# Tuning a nanobody against ribosomal protein bS16

The target, small ribosomal subunit protein bS16 from Chlamydiota: MAVKIRLRQQGRTNRQTYRLVACDTHVKRDGKYLDNLGWYDPFMAENNAKLNEEKTLHWLNLGAEMTHEAKQLIARVAPGIIKQWNDKREARKVKLAAKRRANRKKSAEPAKETGSKKSAK

The starting binder, a 126-residue nanobody: DVQLVESGGGLVQAGGSLRLSCAASGFTFSDKYMYWGRQAPGKGREWVSGINAGGSLAIYASSVKGRFTISRDNAKNTLYLQMNNLKPEDTALYYCVKSNSKFLFFGLLDDPSFYWGQGTQVTVSS

Folding the sequences together gives this model.
Amino acid sequence: MAVKIRLRQQGRTNRQTYRLVACDTHVKRDGKYLDNLGWYDPFMAENNAKLNEEKTLHWLNLGAEMTHEAKQLIARVAPGIIKQWNDKREARKVKLAAKRRANRKKSAEPAKETGSKKSAK
Amino acid sequence: DVQLVESGGGLVQAGGSLRLSCAASGFTFSDKYMYWGRQAPGKGREWVSGINAGGSLAIYASSVKGRFTISRDNAKNTLYLQMNNLKPEDTALYYCVKSNSKFLFFGLLDDPSFYWGQGTQVTVSS
Repeated sequence: MAVKIRLRQQGRTNRQTYRLVACDTHVKRDGKYLDNLGWYDPFMAENNAKLNEEKTLHWLNLGAEMTHEAKQLIARVAPGIIKQWNDKREARKVKLAAKRRANRKKSAEPAKETGSKKSAK
Repeated sequence: DVQLVESGGGLVQAGGSLRLSCAASGFTFSDKYMYWGRQAPGKGREWVSGINAGGSLAIYASSVKGRFTISRDNAKNTLYLQMNNLKPEDTALYYCVKSNSKFLFFGLLDDPSFYWGQGTQVTVSS
């Protein structure tokens, strides 16, 4: 199941607000979302957005993608979430690269007498 | 090509008023959310105000709310900023900004979805 974190416009014509939600990217007919993560009210001068950081991190850790606008809101309101998400993605890349190098070295060890880059026979 | 040409800046005494204009071309102006940003000497850029495509909804930085009014004329492809009760701390280069987003929000200043004009200088003397 592919999950997306996005903004849904809601509220009345004269007081439109936004809800941050997790939703299935493949749900077409239901139109319902999986979780309510927060809100943004452009009419408020201060404290005009709130975010459930625990829920937001939960969905991000499960692999949810963020729309551009959702990422903008999260980065402004809770920049630590974006930093954690980016750091985890970079750490996975580093671990995967190191694992691949280690596996290549193991596979080449029986022929390591030459010490060359890829001496398979 | 997208072009945003700001005008109406100048030197004004504290307590005075100015009206900035931004002539837009190279895109469908009436479809785009628009903003004003500014940069004071020796400081970073900051948001001033934003307005949705139809002009029915506007947002303001707390430092200018009640003094500045953003508006637009979609028939003339022009964005406006009426600045009243100007203060020396309003001295800055003022930028017209186009957004590709339908989200009226003061986003990250370096977000590539924002297109910034060249700016018009406003100087407020005490």

The site on the target spans a helical stretch from His68 to Arg76, the strand residues Leu7, Tyr18 and Tyr40, and loops around Asn14 and Phe43. The nanobody's CDR3 loop meets the helix and strands, while CDR2 rests on target Pro42 and Phe43. Numbering is sequential along each chain and follows no antibody scheme.

All structures and binding changes here are computed by a model, not measured. Each design mutates the running best, initially the starting binder.

## 1. Phe103Leu

What is the verdict on Phe103Leu in CDR3: tighter, looser or the same binding?

Prediction: About the same.

Binder Phe103 nestles against target Leu7, Tyr18, Tyr40, Glu69 and Leu73, a largely hydrophobic patch. Leucine reaches all of these except Leu73, suggesting that a nonpolar side chain can serve here without an aromatic ring. The starting binder remains the running best.

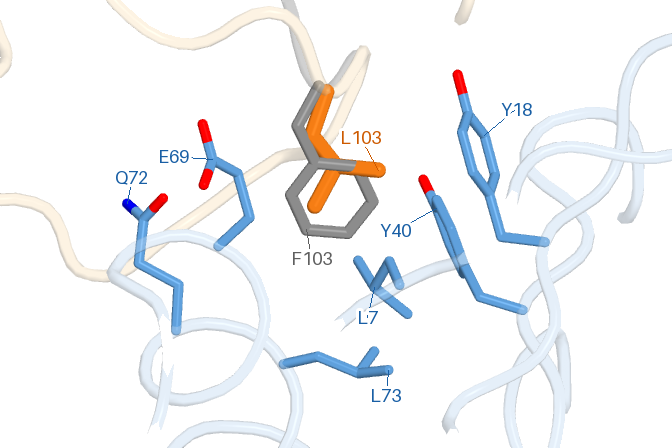
Phe103Leu, with the old side chain in gray, the new in orange, and target Leu7, Tyr18, Tyr40, Glu69, Gln72 and Leu73 in blue. Only one of the repeated predictions is pictured each time, with dashes for its possible hydrogen bonds; the text goes by what most predictions agree on, which may be fewer bonds.

## 2. Ile59Ala and Phe103Ile

Do Ile59Ala in CDR2 and Phe103Ile in CDR3 reduce affinity?

Prediction: Yes, affinity seems to decrease.

Binder Ile59 ordinarily leans on target Pro42 while Phe103 occupies the hydrophobic patch, but this variant cannot be placed reliably. Alanine may be too short to reach the proline, or isoleucine may fit the patch awkwardly. The effects cannot be separated, and neither mutation is kept.

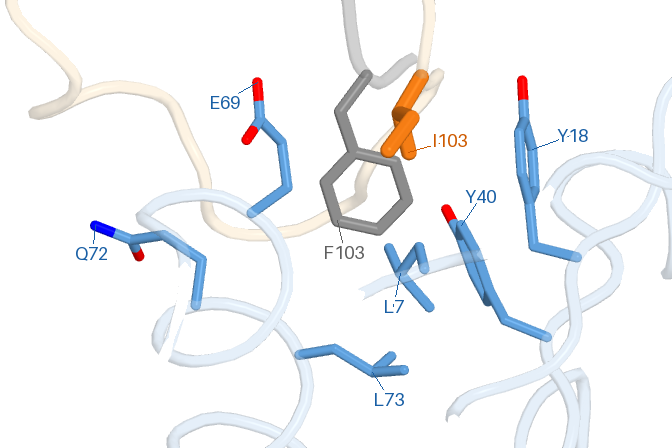
Phe103Ile beside target Leu7, Tyr18, Tyr40 and Glu69.

## 3. Leu104Tyr

Is binding impaired by Leu104Tyr in CDR3?

Prediction: Yes, it is impaired.

Binder Leu104 makes a backbone hydrogen bond to target Tyr40. Tyrosine has the same backbone, so its larger ring may be disturbing how the loop sits, although the modelled complex is too uncertain to confirm this. Leucine stays.

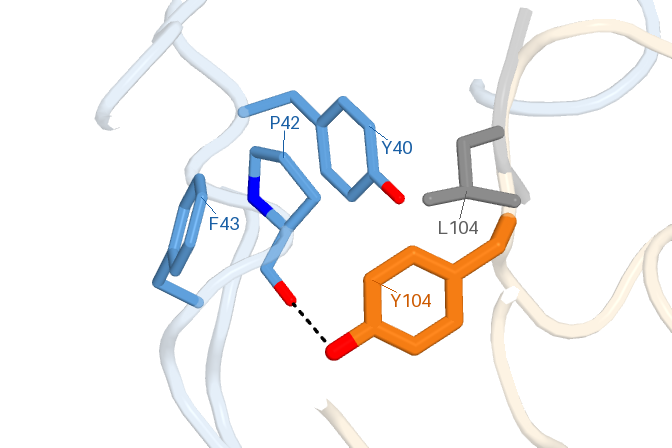
Leu104Tyr with target Tyr40, Pro42 and Phe43.

## 4. Ser113Tyr and Phe114Tyr

Are Ser113Tyr and Phe114Tyr, late in CDR3, a gain-of-affinity pair?

Prediction: Yes, affinity improves.

Binder Ser113 only grazes target His68 and Gln72, whereas Tyr113 lies against His68. Next door, Phe114 brushes target Gln72, and Tyr114 has no lasting contact. A broader surface against the histidine could explain the gain, but neither mutation is tested alone. Both enter the running best.

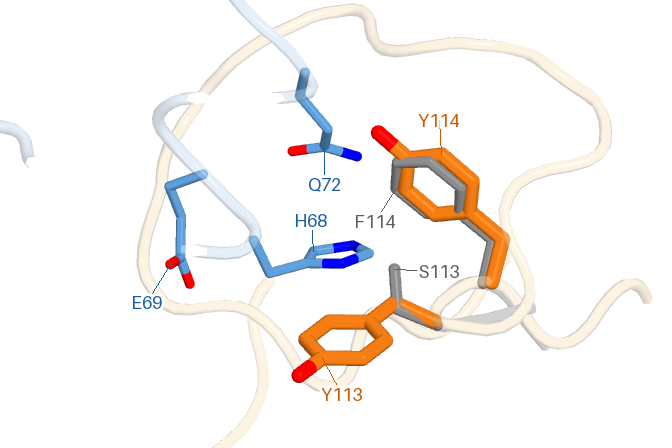
Ser113Tyr and Phe114Tyr near target His68, Glu69 and Gln72.

## 5. Phe103Val

With Phe103Val in CDR3, is binding tightened or loosened?

Prediction: Tightened, by the look of it.

Valine retains target Leu7, Tyr18, Tyr40 and Glu69 and gives up Leu73. A compact nonpolar group plausibly suits this patch, but leucine has the same partners in design 1 without a gain, so contacts alone do not explain the result. Val103 is carried forward.

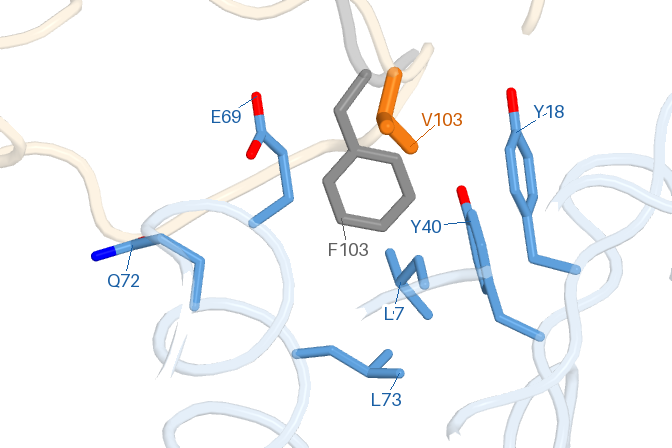
Phe103Val among target Leu7, Tyr18, Tyr40, Glu69 and Leu73.

## 6. Phe105Tyr and Asp111Glu

Tighter, looser or the same: where do Phe105Tyr and Asp111Glu in CDR3 leave binding?

Prediction: Much looser.

In the running best, Phe105 sits against target Tyr40, Gln72, Leu73 and Arg76, while Asp111 hydrogen-bonds to target His68 and touches Gln72. The variant has no dependable binding arrangement. Both changes look conservative, yet burying a hydroxyl can be costly, and a longer acid can misalign a hydrogen bond. Either could be responsible, and both are dropped.

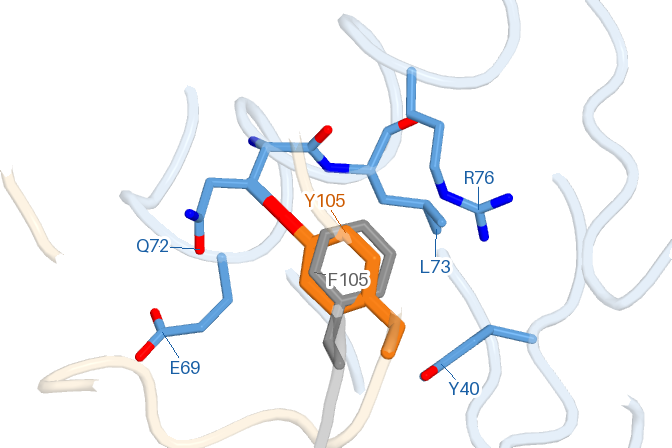
Phe105Tyr beside target Tyr40, Gln72, Leu73 and Arg76.

## 7. Leu108Thr and Tyr113Thr

Do the CDR3 mutations Leu108Thr and Tyr113Thr lower affinity?

Prediction: Yes, it seems to fall sharply.

Binder Leu108 rests on target Gln72 and Ala75, with a backbone hydrogen bond to Gln72, and Tyr113 covers target His68. With threonines in their place, the model cannot settle on a complex. The shorter, more polar side chains may cover the helix poorly. The running best is unchanged.

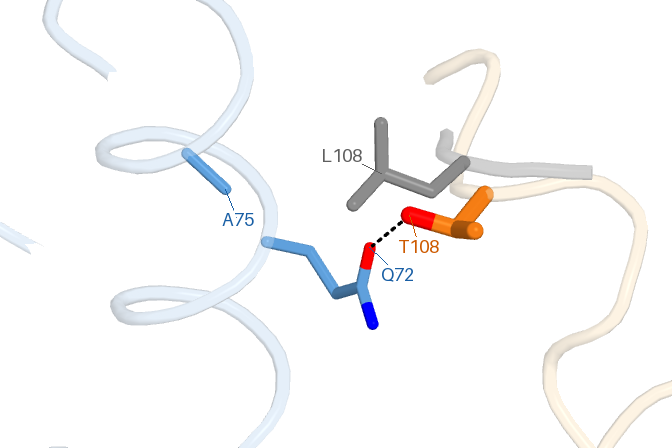
Leu108Thr with target Gln72 and Ala75.

## 8. Ala58Ser and Ser101Gly

Does binding suffer with Ala58Ser in CDR2 and Ser101Gly in CDR3?

Prediction: Yes, it is severely impaired.

Binder Ser101 hydrogen-bonds to target Glu69, which glycine merely skims, and position 58 loses its faint touch on target Phe43. Elsewhere, binder Leu57 parts from target Asn14, and binder Phe105 from target Arg76. Glycine removes a hydroxyl and adds flexibility, which could unsettle CDR3, though Ser58 may contribute too. Neither is kept.

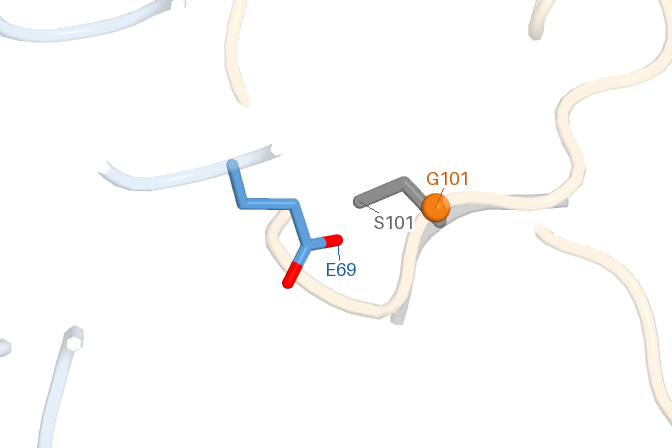
Ser101Gly next to target Glu69.

## 9. Ala53Pro

Is Ala53Pro in CDR2 a gain-of-affinity mutation?

Prediction: Yes, affinity improves.

Neither alanine nor proline here holds a contact with the target, so the effect appears indirect. Binder Ile59 now reaches target Phe43, and binder Lys102 and Phe106 gain backbone hydrogen bonds to target Glu69 and Arg76, respectively. Binder Leu108 stops resting on target Gln72. Proline restricts the backbone and may steady CDR2 in a shape that seats both loops better. Pro53 joins the running best.

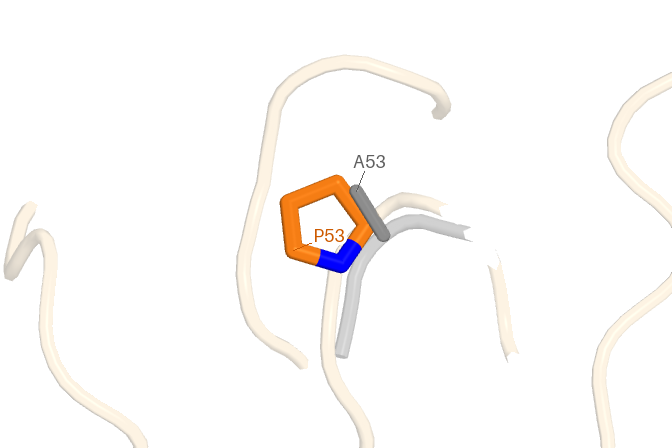
Ala53Pro, with no target residue near enough to draw.

## 10. Leu57Phe and Phe105Glu

Do Leu57Phe in CDR2 and Phe105Glu in CDR3 tighten or loosen binding?

Prediction: They appear to loosen it greatly.

Beforehand, binder Leu57 fits against target Asn14, Gln16 and Phe43, and Phe105 bridges target Tyr40 and the helix. Afterwards, no trustworthy complex emerges. A charge in place of a ring beside target Leu73 is probably costly, and extra bulk at binder position 57 may also interfere. Both mutations are discarded.

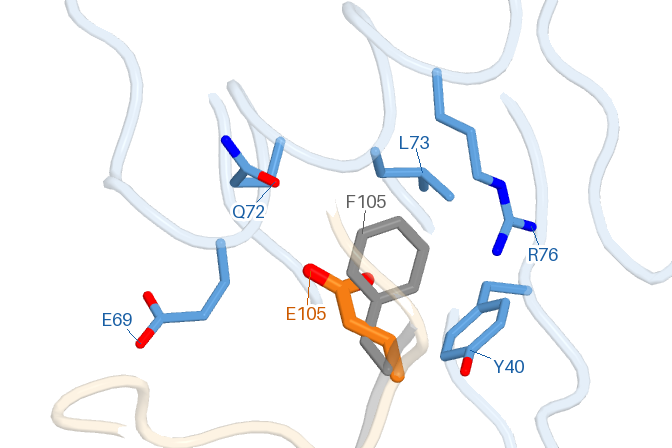
Phe105Glu, with the variant laid onto the earlier design's pose, beside target Tyr40, Gln72, Leu73 and Arg76.

## 11. Ala58Gly and Phe106Ile

What is the call on Ala58Gly in CDR2 with Phe106Ile in CDR3: tighter, looser or the same?

Prediction: Far looser.

Binder Phe106 makes a backbone hydrogen bond to target Arg76, whereas Ile106 lies against target Tyr40, Glu69 and Leu73. Binder Phe105 loses its hold on Arg76, and position 58 no longer brushes target Phe43. Isoleucine's partners normally belong to binder residues 103 and 105, suggesting that CDR3 has shifted into a poorer fit. The running best stands.

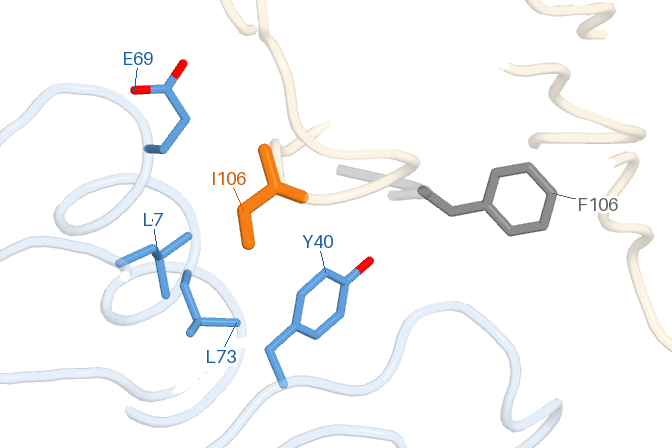
Phe106Ile, with the old binder laid onto the new pose, near target Leu7, Tyr40, Glu69 and Leu73.

## 12. Val103Phe and Tyr113Ser

Do Val103Phe and Tyr113Ser, which restore starting residues in CDR3, reduce affinity?

Prediction: No, affinity seems to increase.

Phe103 keeps valine's partners and adds target Gln72, while Ser113 maintains the contact with target His68. Binder Ser101 gains hydrogen bonds to His68 and Gln72, binder Tyr114 bonds to Gln72, and binder Asp111 loses its bond to His68.

This undoes mutations from designs 4 and 5, both predicted improvements, so a residue's value probably depends on its surroundings, which now include Pro53. The pair is carried forward together.

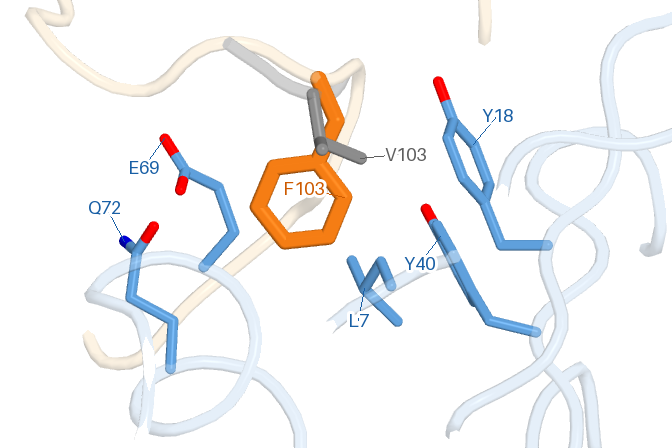
Val103Phe among target Leu7, Tyr18, Tyr40, Glu69 and Gln72.

## 13. Phe105Gln

Is binding impaired by Phe105Gln in CDR3?

Prediction: Yes, drastically.

The phenylalanine ring lies among target Tyr40, Gln72, Leu73 and Arg76, and with glutamine the binder's placement becomes uncertain. This mutation isolates position 105. A flexible, polar amide is probably a poor substitute for a flat, nonpolar ring, a reading consistent with the paired tyrosine and glutamate designs. Phe105 stays.

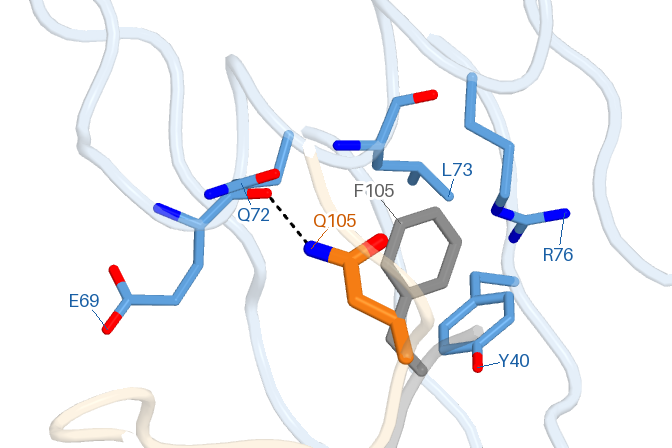
Phe105Gln with target Tyr40, Gln72, Leu73 and Arg76.

## 14. Leu57Gln and Phe103His

Do Leu57Gln in CDR2 and Phe103His in CDR3 bring a gain in affinity?

Prediction: No, they reduce it steeply.

Binder Leu57 contacts target Asn14, Gln16 and Phe43, and Phe103 covers the patch around target Leu7. The variant yields no reliable structure for comparison. Both mutations add polarity where nonpolar side chains were sheltered, which may carry a cost in shedding water. Neither is retained.

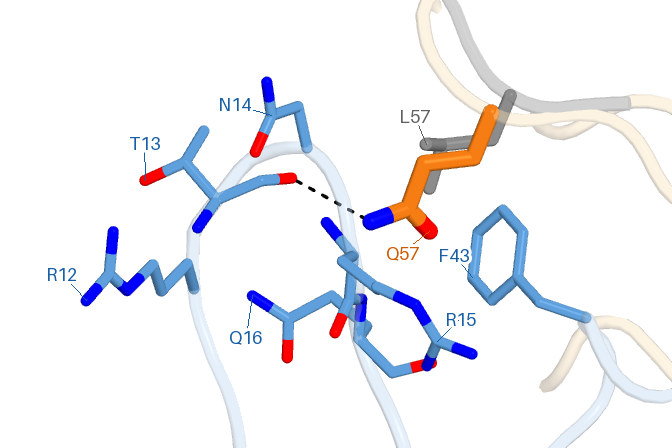
Leu57Gln beside target residues Arg12 through Gln16 and Phe43.

## 15. Phe106Gln and Asp111Thr

With Phe106Gln and Asp111Thr in CDR3, is binding tightened or loosened?

Prediction: Greatly loosened, it seems.

Binder position 106 trades its backbone hydrogen bond to target Arg76 for one to Tyr40, and also bonds to target Asn48. Position 111 moves from target Gln72 to His68. Meanwhile, binder Ser101, Phe105 and Leu108 lose target His68, Leu73 and Ala75, respectively. The new bonds apparently cannot offset the disruption along the helix, and both mutations are dropped.

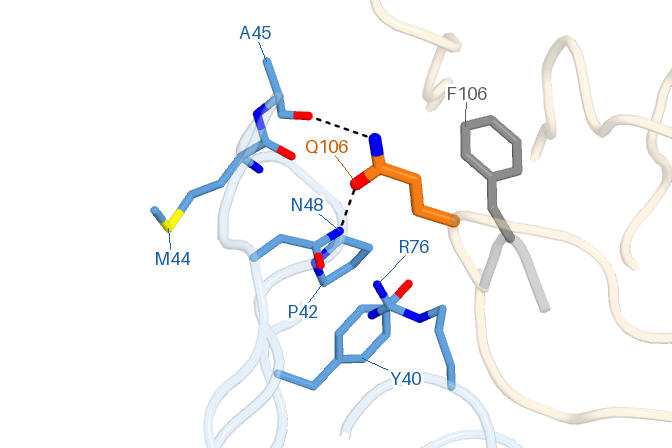
Phe106Gln near target Tyr40, Pro42, Asn48 and Arg76.

## What this target wants from a binder

The overall best is design 12: DVQLVESGGGLVQAGGSLRLSCAASGFTFSDKYMYWGRQAPGKGREWVSGINPGGSLAIYASSVKGRFTISRDNAKNTLYLQMNNLKPEDTALYYCVKSNSKFLFFGLLDDPSYYWGQGTQVTVSS

It differs from the start only by Ala53Pro and Phe114Tyr, yet its predicted binding is far better and its modelled interface is confident.

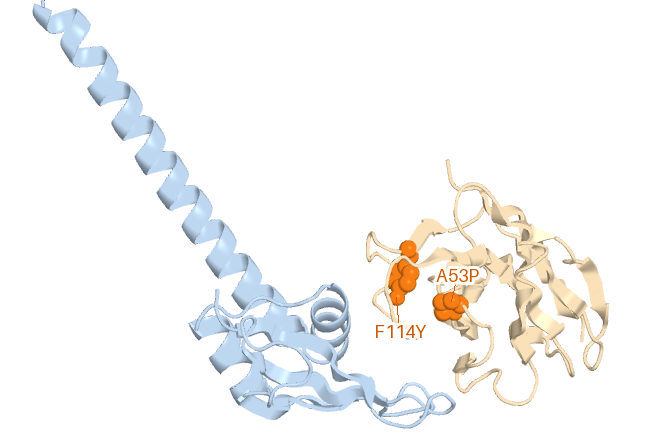
The final complex, with the target pale blue, the binder pale orange, and the Ala53Pro and Phe114Tyr side chains as orange spheres.

The predictions favor a nonpolar core in CDR3. Binder Phe105, between target Tyr40 and the helix, is the clearest requirement. Position 103 accepts phenylalanine, leucine or valine, with the preference apparently depending on context. Between them, leucine is preferred to tyrosine at 104.

Around that core, the favored binder uses the hydroxyl-bearing Ser101 and Tyr114 to hydrogen-bond to the target helix, alongside backbone bonds from Lys102, Leu104 and Phe106. Its Leu108, Asp111 and Ser113 also line the helix. In CDR2, the predictions favor aliphatic Leu57 and Ile59 against the target loops, with proline at 53 just outside the interface.

Above all, the predictions argue against polar side chains at binder position 105. Added polarity at 57, 103 or 108, glycine at 101 and replacement of Phe106 also look risky, though each appears only in a paired mutation.